The target was a TPR repeat-containing protein from Cytophagales.

Target sequence: MKRIWSTHWLVLGILLVFSACSSDSQSEKGDVLFKRGDYEAAIVAYSSFLETKPKNVKALYNRGRAYEELGSFEQAEKDFLDALNLDKRNTQVMLSLSNLYQKQKNHTNALLYADYAVETPGAPAMAYFMKGRALHQLGNTDEAYKDYSTAIKMDKDFAEAFFYRGMLKLATDKKKAGCDDLALAAKLNFPEATTAIEKFCK

Starting nanobody (VHH), numbered sequentially along the chain: QVQLQESGGGLVQPGGSLRLSCAASGFTSSWPALSWVRQAPGEGREWVSSIATRSGRKYYADSVKGRFTIARDNVKNTLYLLMDSLKSDDTAVYYCARFGRRGGQNSWGQGTQVTVSS

A model of the two together, with the target as the first chain:
Amino acid sequence: MKRIWSTHWLVLGILLVFSACSSDSQSEKGDVLFKRGDYEAAIVAYSSFLETKPKNVKALYNRGRAYEELGSFEQAEKDFLDALNLDKRNTQVMLSLSNLYQKQKNHTNALLYADYAVETPGAPAMAYFMKGRALHQLGNTDEAYKDYSTAIKMDKDFAEAFFYRGMLKLATDKKKAGCDDLALAAKLNFPEATTAIEKFCK
Amino acid sequence: QVQLQESGGGLVQPGGSLRLSCAASGFTSSWPALSWVRQAPGEGREWVSSIATRSGRKYYADSVKGRFTIARDNVKNTLYLLMDSLKSDDTAVYYCARFGRRGGQNSWGQGTQVTVSS
Repeated sequence: MKRIWSTHWLVLGILLVFSACSSDSQSEKGDVLFKRGDYEAAIVAYSSFLETKPKNVKALYNRGRAYEELGSFEQAEKDFLDALNLDKRNTQVMLSLSNLYQKQKNHTNALLYADYAVETPGAPAMAYFMKGRALHQLGNTDEAYKDYSTAIKMDKDFAEAFFYRGMLKLATDKKKAGCDDLALAAKLNFPEATTAIEKFCK
Repeated sequence: QVQLQESGGGLVQPGGSLRLSCAASGFTSSWPALSWVRQAPGEGREWVSSIATRSGRKYYADSVKGRFTIARDNVKNTLYLLMDSLKSDDTAVYYCARFGRRGGQNSWGQGTQVTVSS
């Protein structure tokens, strides 16, 4: 009786999970292709899925990511903005928009989407790092320093945050502290830190 | 379509004050923020300040921090830049800008000239 009842529960649980997985599995072909680096084929698979499920946030986001990998930044932006409009508190989409604008040197829009991400509950260390990066490029060194330091406090192995905080300290006349941060970034295998140490810390 | 119109520039002595205004028409609450940028003759555009409308956070370039204040009037849909302790280095055309709807291109108005000279 326990085995039969556990088997009935497992069968029902499998069916419910299978039904939910079946809905997501129509986009899984795109995910497999994306992981292989086959971004054009991934876009085709996601686009086919989105013809039947046009408001699927995950598929819009993943197609946007595939477009971004191909350098199709306008299409990536559209997919990310559509995804964010459907799920307005999606931190992952906010950070992808921030990164997309950073790649295009649109630091004001990079800041705005990183600001949205840090104001969302459960904001990751990456959100603070990206906010700091945008502020650094815009010329707000005090807030950039605070944001890099927050990212490092949340993730003590955040090599890139050490690197950019180090570069910030160099640019704000704090050479010794900046070179210490660069040394930590290099120890954490951030290769640009080695070049920067050679140039600015000898 | 969002249209931006800056006003409030002028000639002022060092240490003086000005208030710039940016009237935004067609702007909706879905737009995340407005910014002030400036361009001195022969130079690129320099970011001055932003306010994130969702968080209310105000951000300033180091060159203006403590002297300039960004403010927004949501009823009038107007962005302000209150400028105190003006220096000759603040001489520029000031634009308000929004992040672009597509393609990432910012829109600016015609700008307003601020000239700080004795």

All structures and binding outcomes here were predicted from models of the target–binder complex, and none was measured.

The first mutant, Y59→K in the binder's CDR2, gave a large predicted loss against the starting design. The tyrosine had rested against target L111, D115, K131 and L135, hydrogen bonding to D115 and K131. With lysine, the binder could not be placed reliably. A flexible, charged chain was probably a poor substitute for a ring that served both the nonpolar and polar parts of this patch.

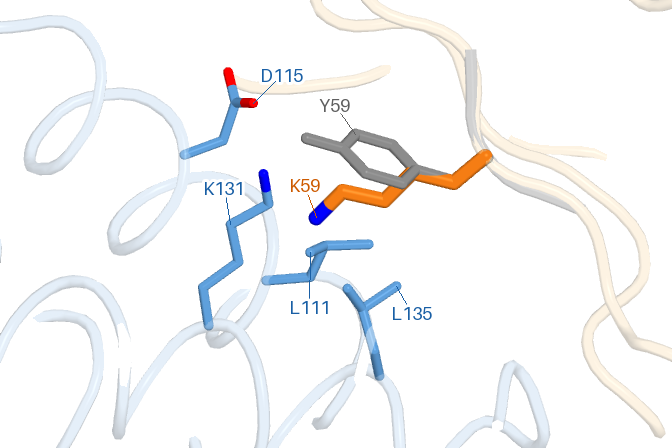
Y59→K laid onto the earlier pose, with the old side chain gray, the new one orange and target L111, D115, K131 and L135 blue. These views use one predicted model apiece and draw its polar contacts as dashes; the description keeps to bonds found in a majority of the models.

With S55→P, also in CDR2, predicted binding was sharply reduced. Serine had hydrogen bonded to target D115 and touched E119. Proline made no consistent contact, and the backbone hydrogen bond from binder G103 to target E77 disappeared too. Besides removing the hydroxyl, proline may have bent the loop unfavorably.

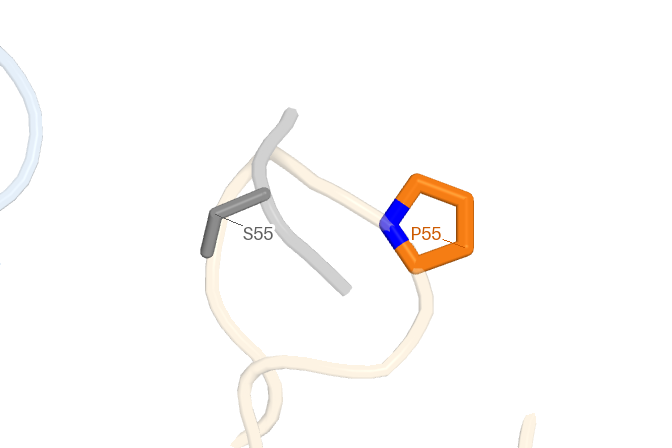
S55→P, with the old binder laid onto the new pose and no target residue near enough to draw.

S35→F in CDR1 left predicted binding essentially unchanged. The ring settled against target T108, which serine had only grazed, and binder W47, F99 and G104 gained contacts with target T108, L112 and N109, respectively. However, binder S55 lost its hydrogen bond to target D115, and binder Y59 its contact with target L111. These effects may have canceled out, and serine stayed.

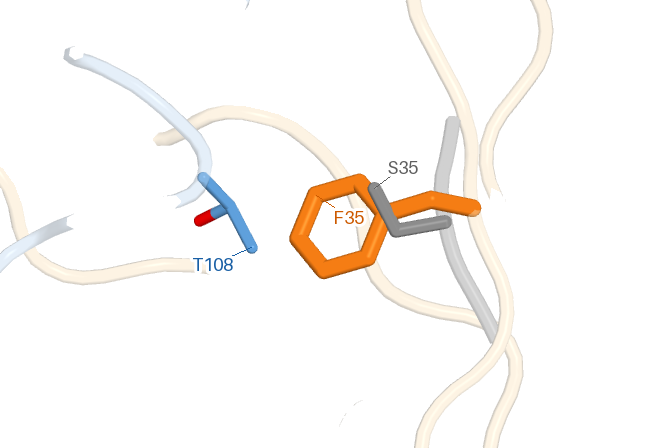
S35→F beside target T108.

The CDR2 mutant R54→S was expected to be a weaker binder. Serine preserved the contact with target Y116, added a hydrogen bond to D115 and removed a positive charge near target R89. All of that looked favorable, so the contacts did not explain the loss.

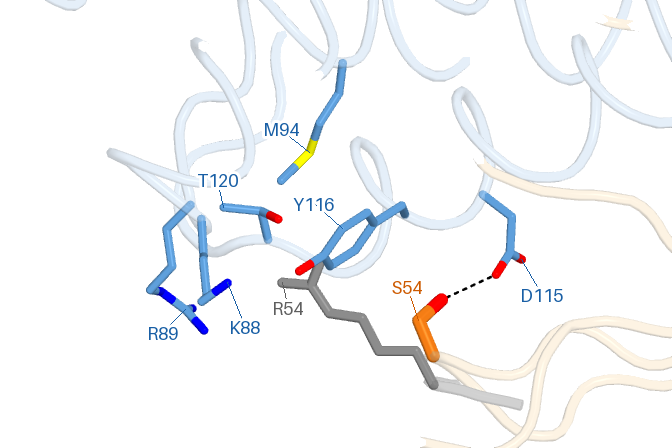
R54→S among target residues including R89, D115 and Y116.

Y59→P brought a steep predicted loss, and the model found no dependable binding position. Proline could supply neither the tyrosine's reach toward target L111 and L135 nor its hydrogen bonds to D115 and K131, and it may also have distorted the backbone. The starting sequence remained the working design.

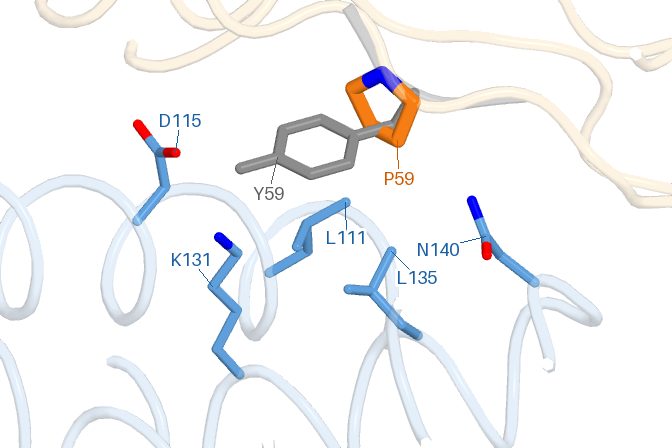
Y59→P laid onto the earlier pose, with target L111, D115, K131, L135 and N140.

A52→R in CDR2 produced a predicted gain and became the working design. Alanine had scarcely reached target L112 and D115, whereas arginine lay along L112 and Y116 and formed salt bridges with D115 and E119. Its polar tip plausibly suited these acidic neighbors. Elsewhere, binder P32 replaced A33 against target L112 and binder R102 gained a salt bridge to target D82, while binder R54 and S55 let go of target Y116 and D115, respectively.

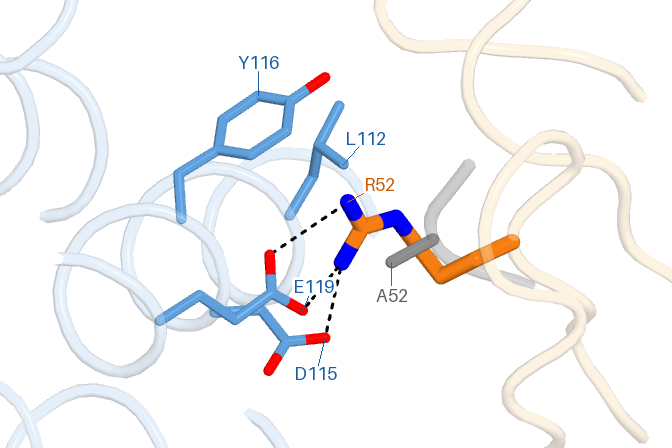
A52→R with target L112, D115, Y116 and E119.

Changing that arginine, R52→K, greatly reduced predicted binding. Although the positive charge remained, no reliable complex emerged. Arginine's broad, hydrogen-bonding tip may have spanned target D115 and E119 in a way lysine could not, but that did not explain why lysine fared worse than the original alanine.

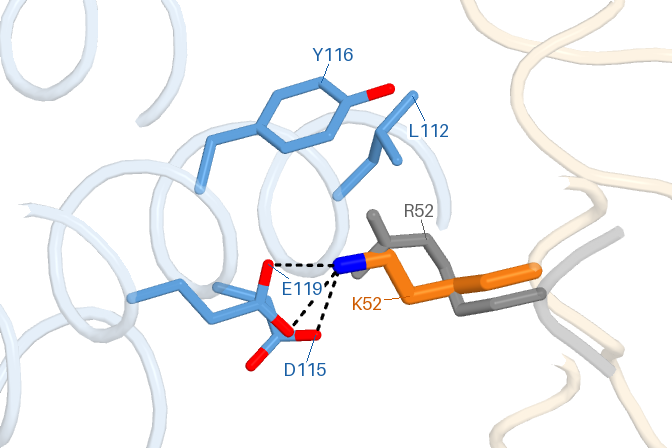
R52→K with target L112, D115, Y116 and E119.

In CDR3, R102→K made no appreciable difference to predicted binding and was not kept. The salt bridge to target D82 vanished and lysine found no lasting partner, while binder Y59 picked up a contact with target E143. The bridge therefore seemed to contribute little.

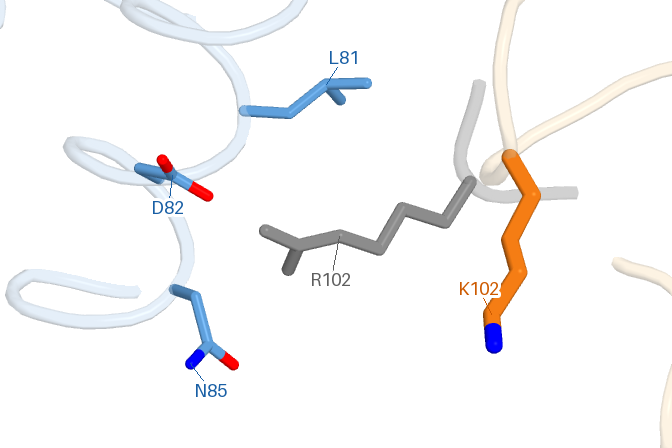
R102→K near target L81, D82 and N85.

Predicted binding was likewise about level after G103→N in CDR3. Glycine had only brushed target E77 and L81, and asparagine formed no stable contact. With little apparently lost or gained, the working design retained glycine.

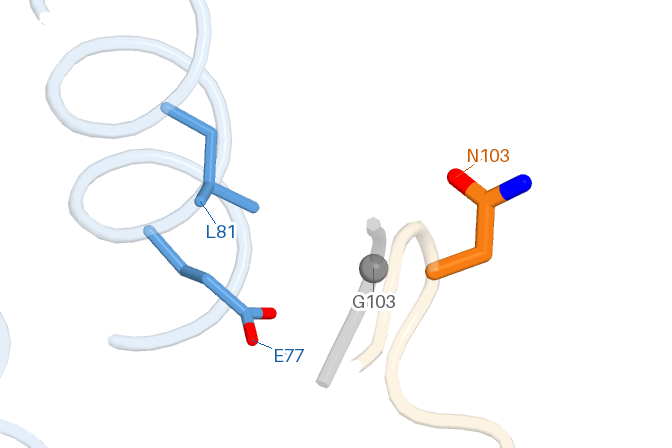
G103→N near target E77 and L81.

The Y59→L mutant was expected to be a much weaker binder and could not be positioned with confidence. Leucine offered a nonpolar surface for target L111 and L135, but had neither the flat ring nor the hydroxyl for D115 and K131. Hydrophobic character alone appeared insufficient.

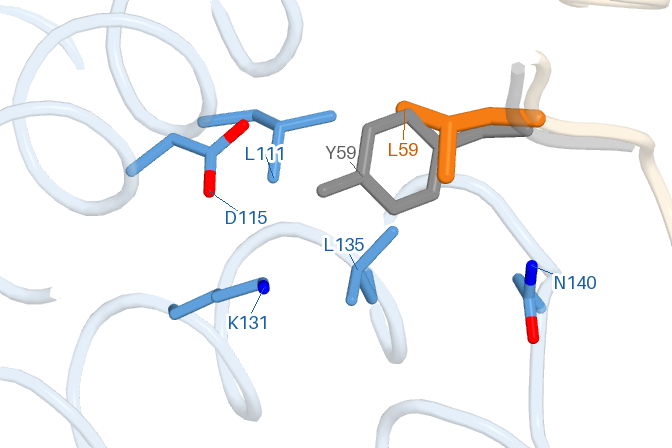
Y59→L laid onto the earlier pose, with target L111, D115, K131, L135 and N140.

R102→Q yielded neither a clear predicted gain nor a loss, and arginine stayed. Neutral glutamine gave up the salt bridge to target D82 without replacing it. Together with the lysine mutant, this suggested that neither the bridge nor the charge mattered much here.

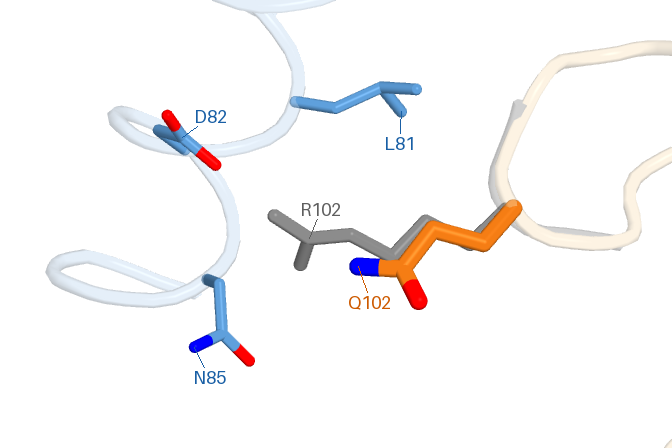
R102→Q near target L81, D82 and N85.

Y59→F caused a large predicted loss, again without a trustworthy binding position. This change preserved the ring and removed only the hydroxyl, making it the clearest hint that the hydrogen bonds to target D115 and K131 anchored the interface. Lysine, proline and leucine had all lacked that group too.

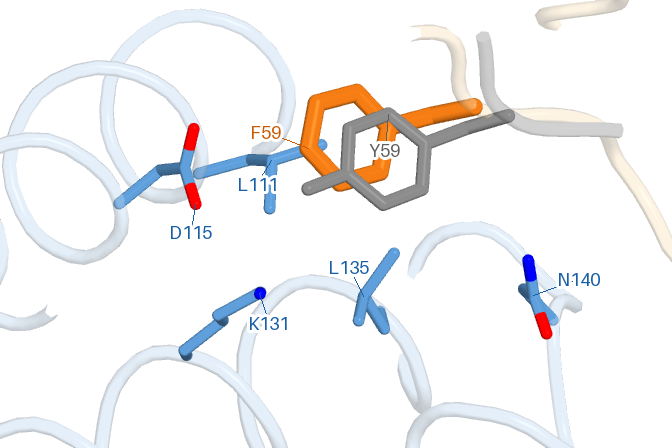
Y59→F with target L111, D115, K131, L135 and N140.

After R52→N, predicted binding was roughly unchanged. Asparagine replaced the salt bridges to target D115 and E119 with hydrogen bonds and still touched Y116, though not L112. Binder R54, S55 and Y59 gained contacts with target Y116, E119 and D115, respectively. Engaging both acids thus seemed more important than carrying a positive charge. The working design kept arginine.

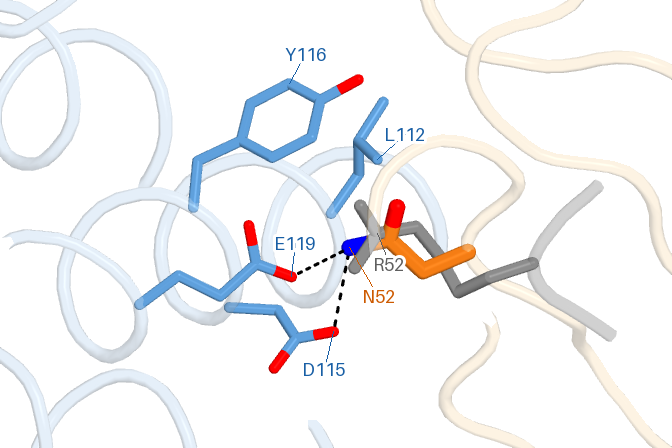
R52→N with target L112, D115, Y116 and E119.

F99→I in CDR3 improved predicted binding and was carried forward. Phenylalanine had sat against target T108 and N109, and isoleucine held both while also reaching L112. Binder Y59 regained its packing against target D115, and the binder G103 backbone its hydrogen bond to target E77. The smaller, branched side chain may have let the binder seat more closely on this helix.

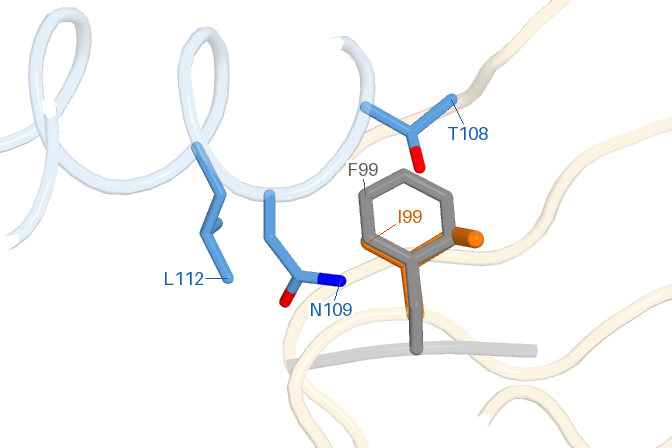
F99→I with target T108, N109 and L112.

A predicted loss followed R57→N in CDR2. In the working design, arginine formed a salt bridge with target E143 despite lying near the positive K131. The shorter, neutral asparagine only skimmed target E119. The bridge probably outweighed the repulsion, and arginine was retained.

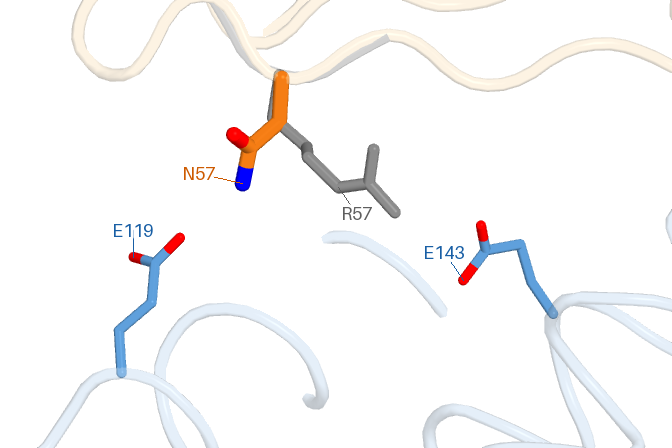
R57→N with target E119 and E143.

The G103→A mutant was expected to be a stronger binder and became the working design. Alanine kept the backbone hydrogen bond to target E77 and added packing against target Y101. New hydrogen bonds joined the binder R101 backbone to target Y113 and binder N106 to target N109, although binder I99 lost touch with N109. A methyl group may have filled a small space and steadied the loop. Asparagine had brought no such benefit, but it was tested before F99→I.

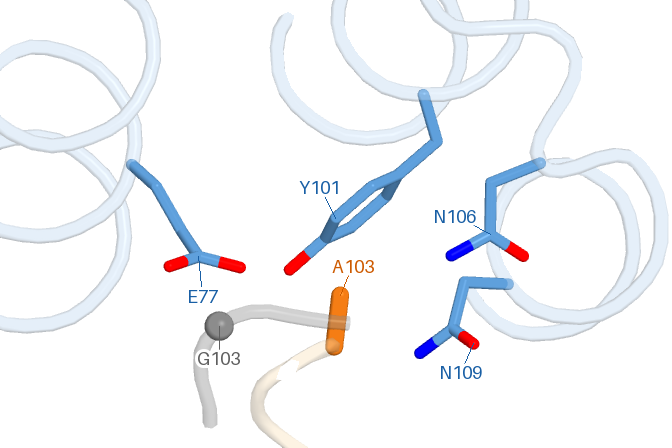
G103→A with target E77, Y101, N106 and N109.

N106→H in the binder's CDR3 reduced predicted binding and was not adopted. Asparagine had hydrogen bonded to target N109, whereas histidine made only glancing contact with T108. The bulkier ring probably could not reproduce that geometry, and a new hydrogen bond from the binder R101 backbone to target Y101 apparently did not compensate.

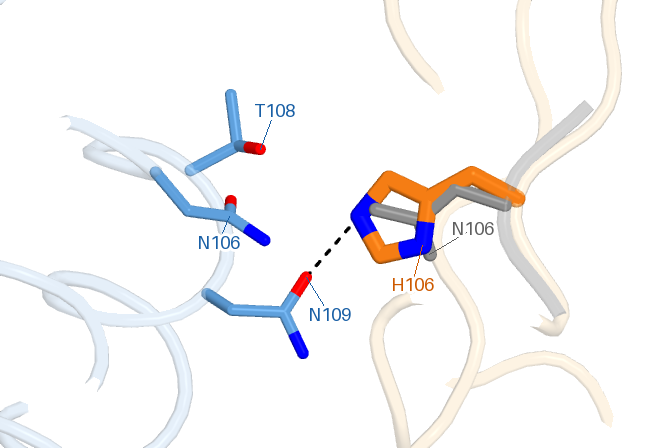
Binder N106→H with target N106, T108 and N109.

The best design overall combined A52→R, F99→I and G103→A. It showed a large predicted gain over the start, with a confidently modeled interface.

Final sequence: QVQLQESGGGLVQPGGSLRLSCAASGFTSSWPALSWVRQAPGEGREWVSSIRTRSGRKYYADSVKGRFTIARDNVKNTLYLLMDSLKSDDTAVYYCARIGRRAGQNSWGQGTQVTVSS

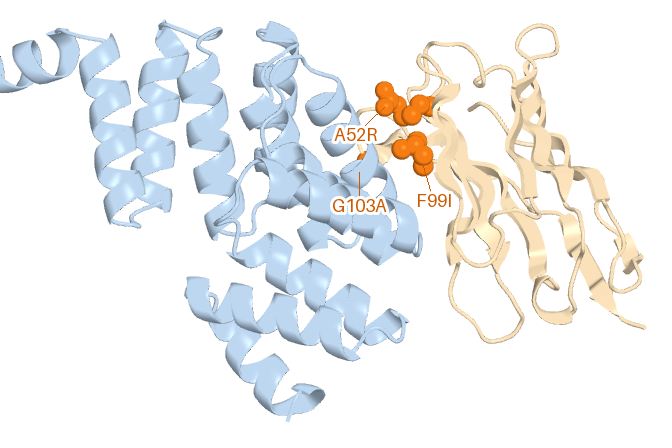
The whole final complex, with the target pale blue, the binder pale orange and the side chains changed from the start as orange spheres.

For this target, the predictions favored a binder anchored by Y59, with its ring against target L111 and L135 and its hydroxyl serving D115 and K131. At binder position 52 they favored a side chain engaging both target D115 and E119, as arginine and asparagine did, and at 57 an arginine reaching target E143. In CDR3 they preferred compact nonpolar residues, isoleucine at 99 by target T108 and alanine at 103 by target Y101, along with asparagine at 106 to bond with target N109. Binder framework residues W47, Y60, D62 and K65 covered target L138 through D142, but their importance went untested.

The predictions argued against every replacement tried for binder Y59, even phenylalanine, and against lysine at 52 and proline at 55. Serine at 54, asparagine at 57 and histidine at 106 carried smaller but clear predicted losses. Binder positions 35 and 102 tolerated the changes tried without benefiting from them.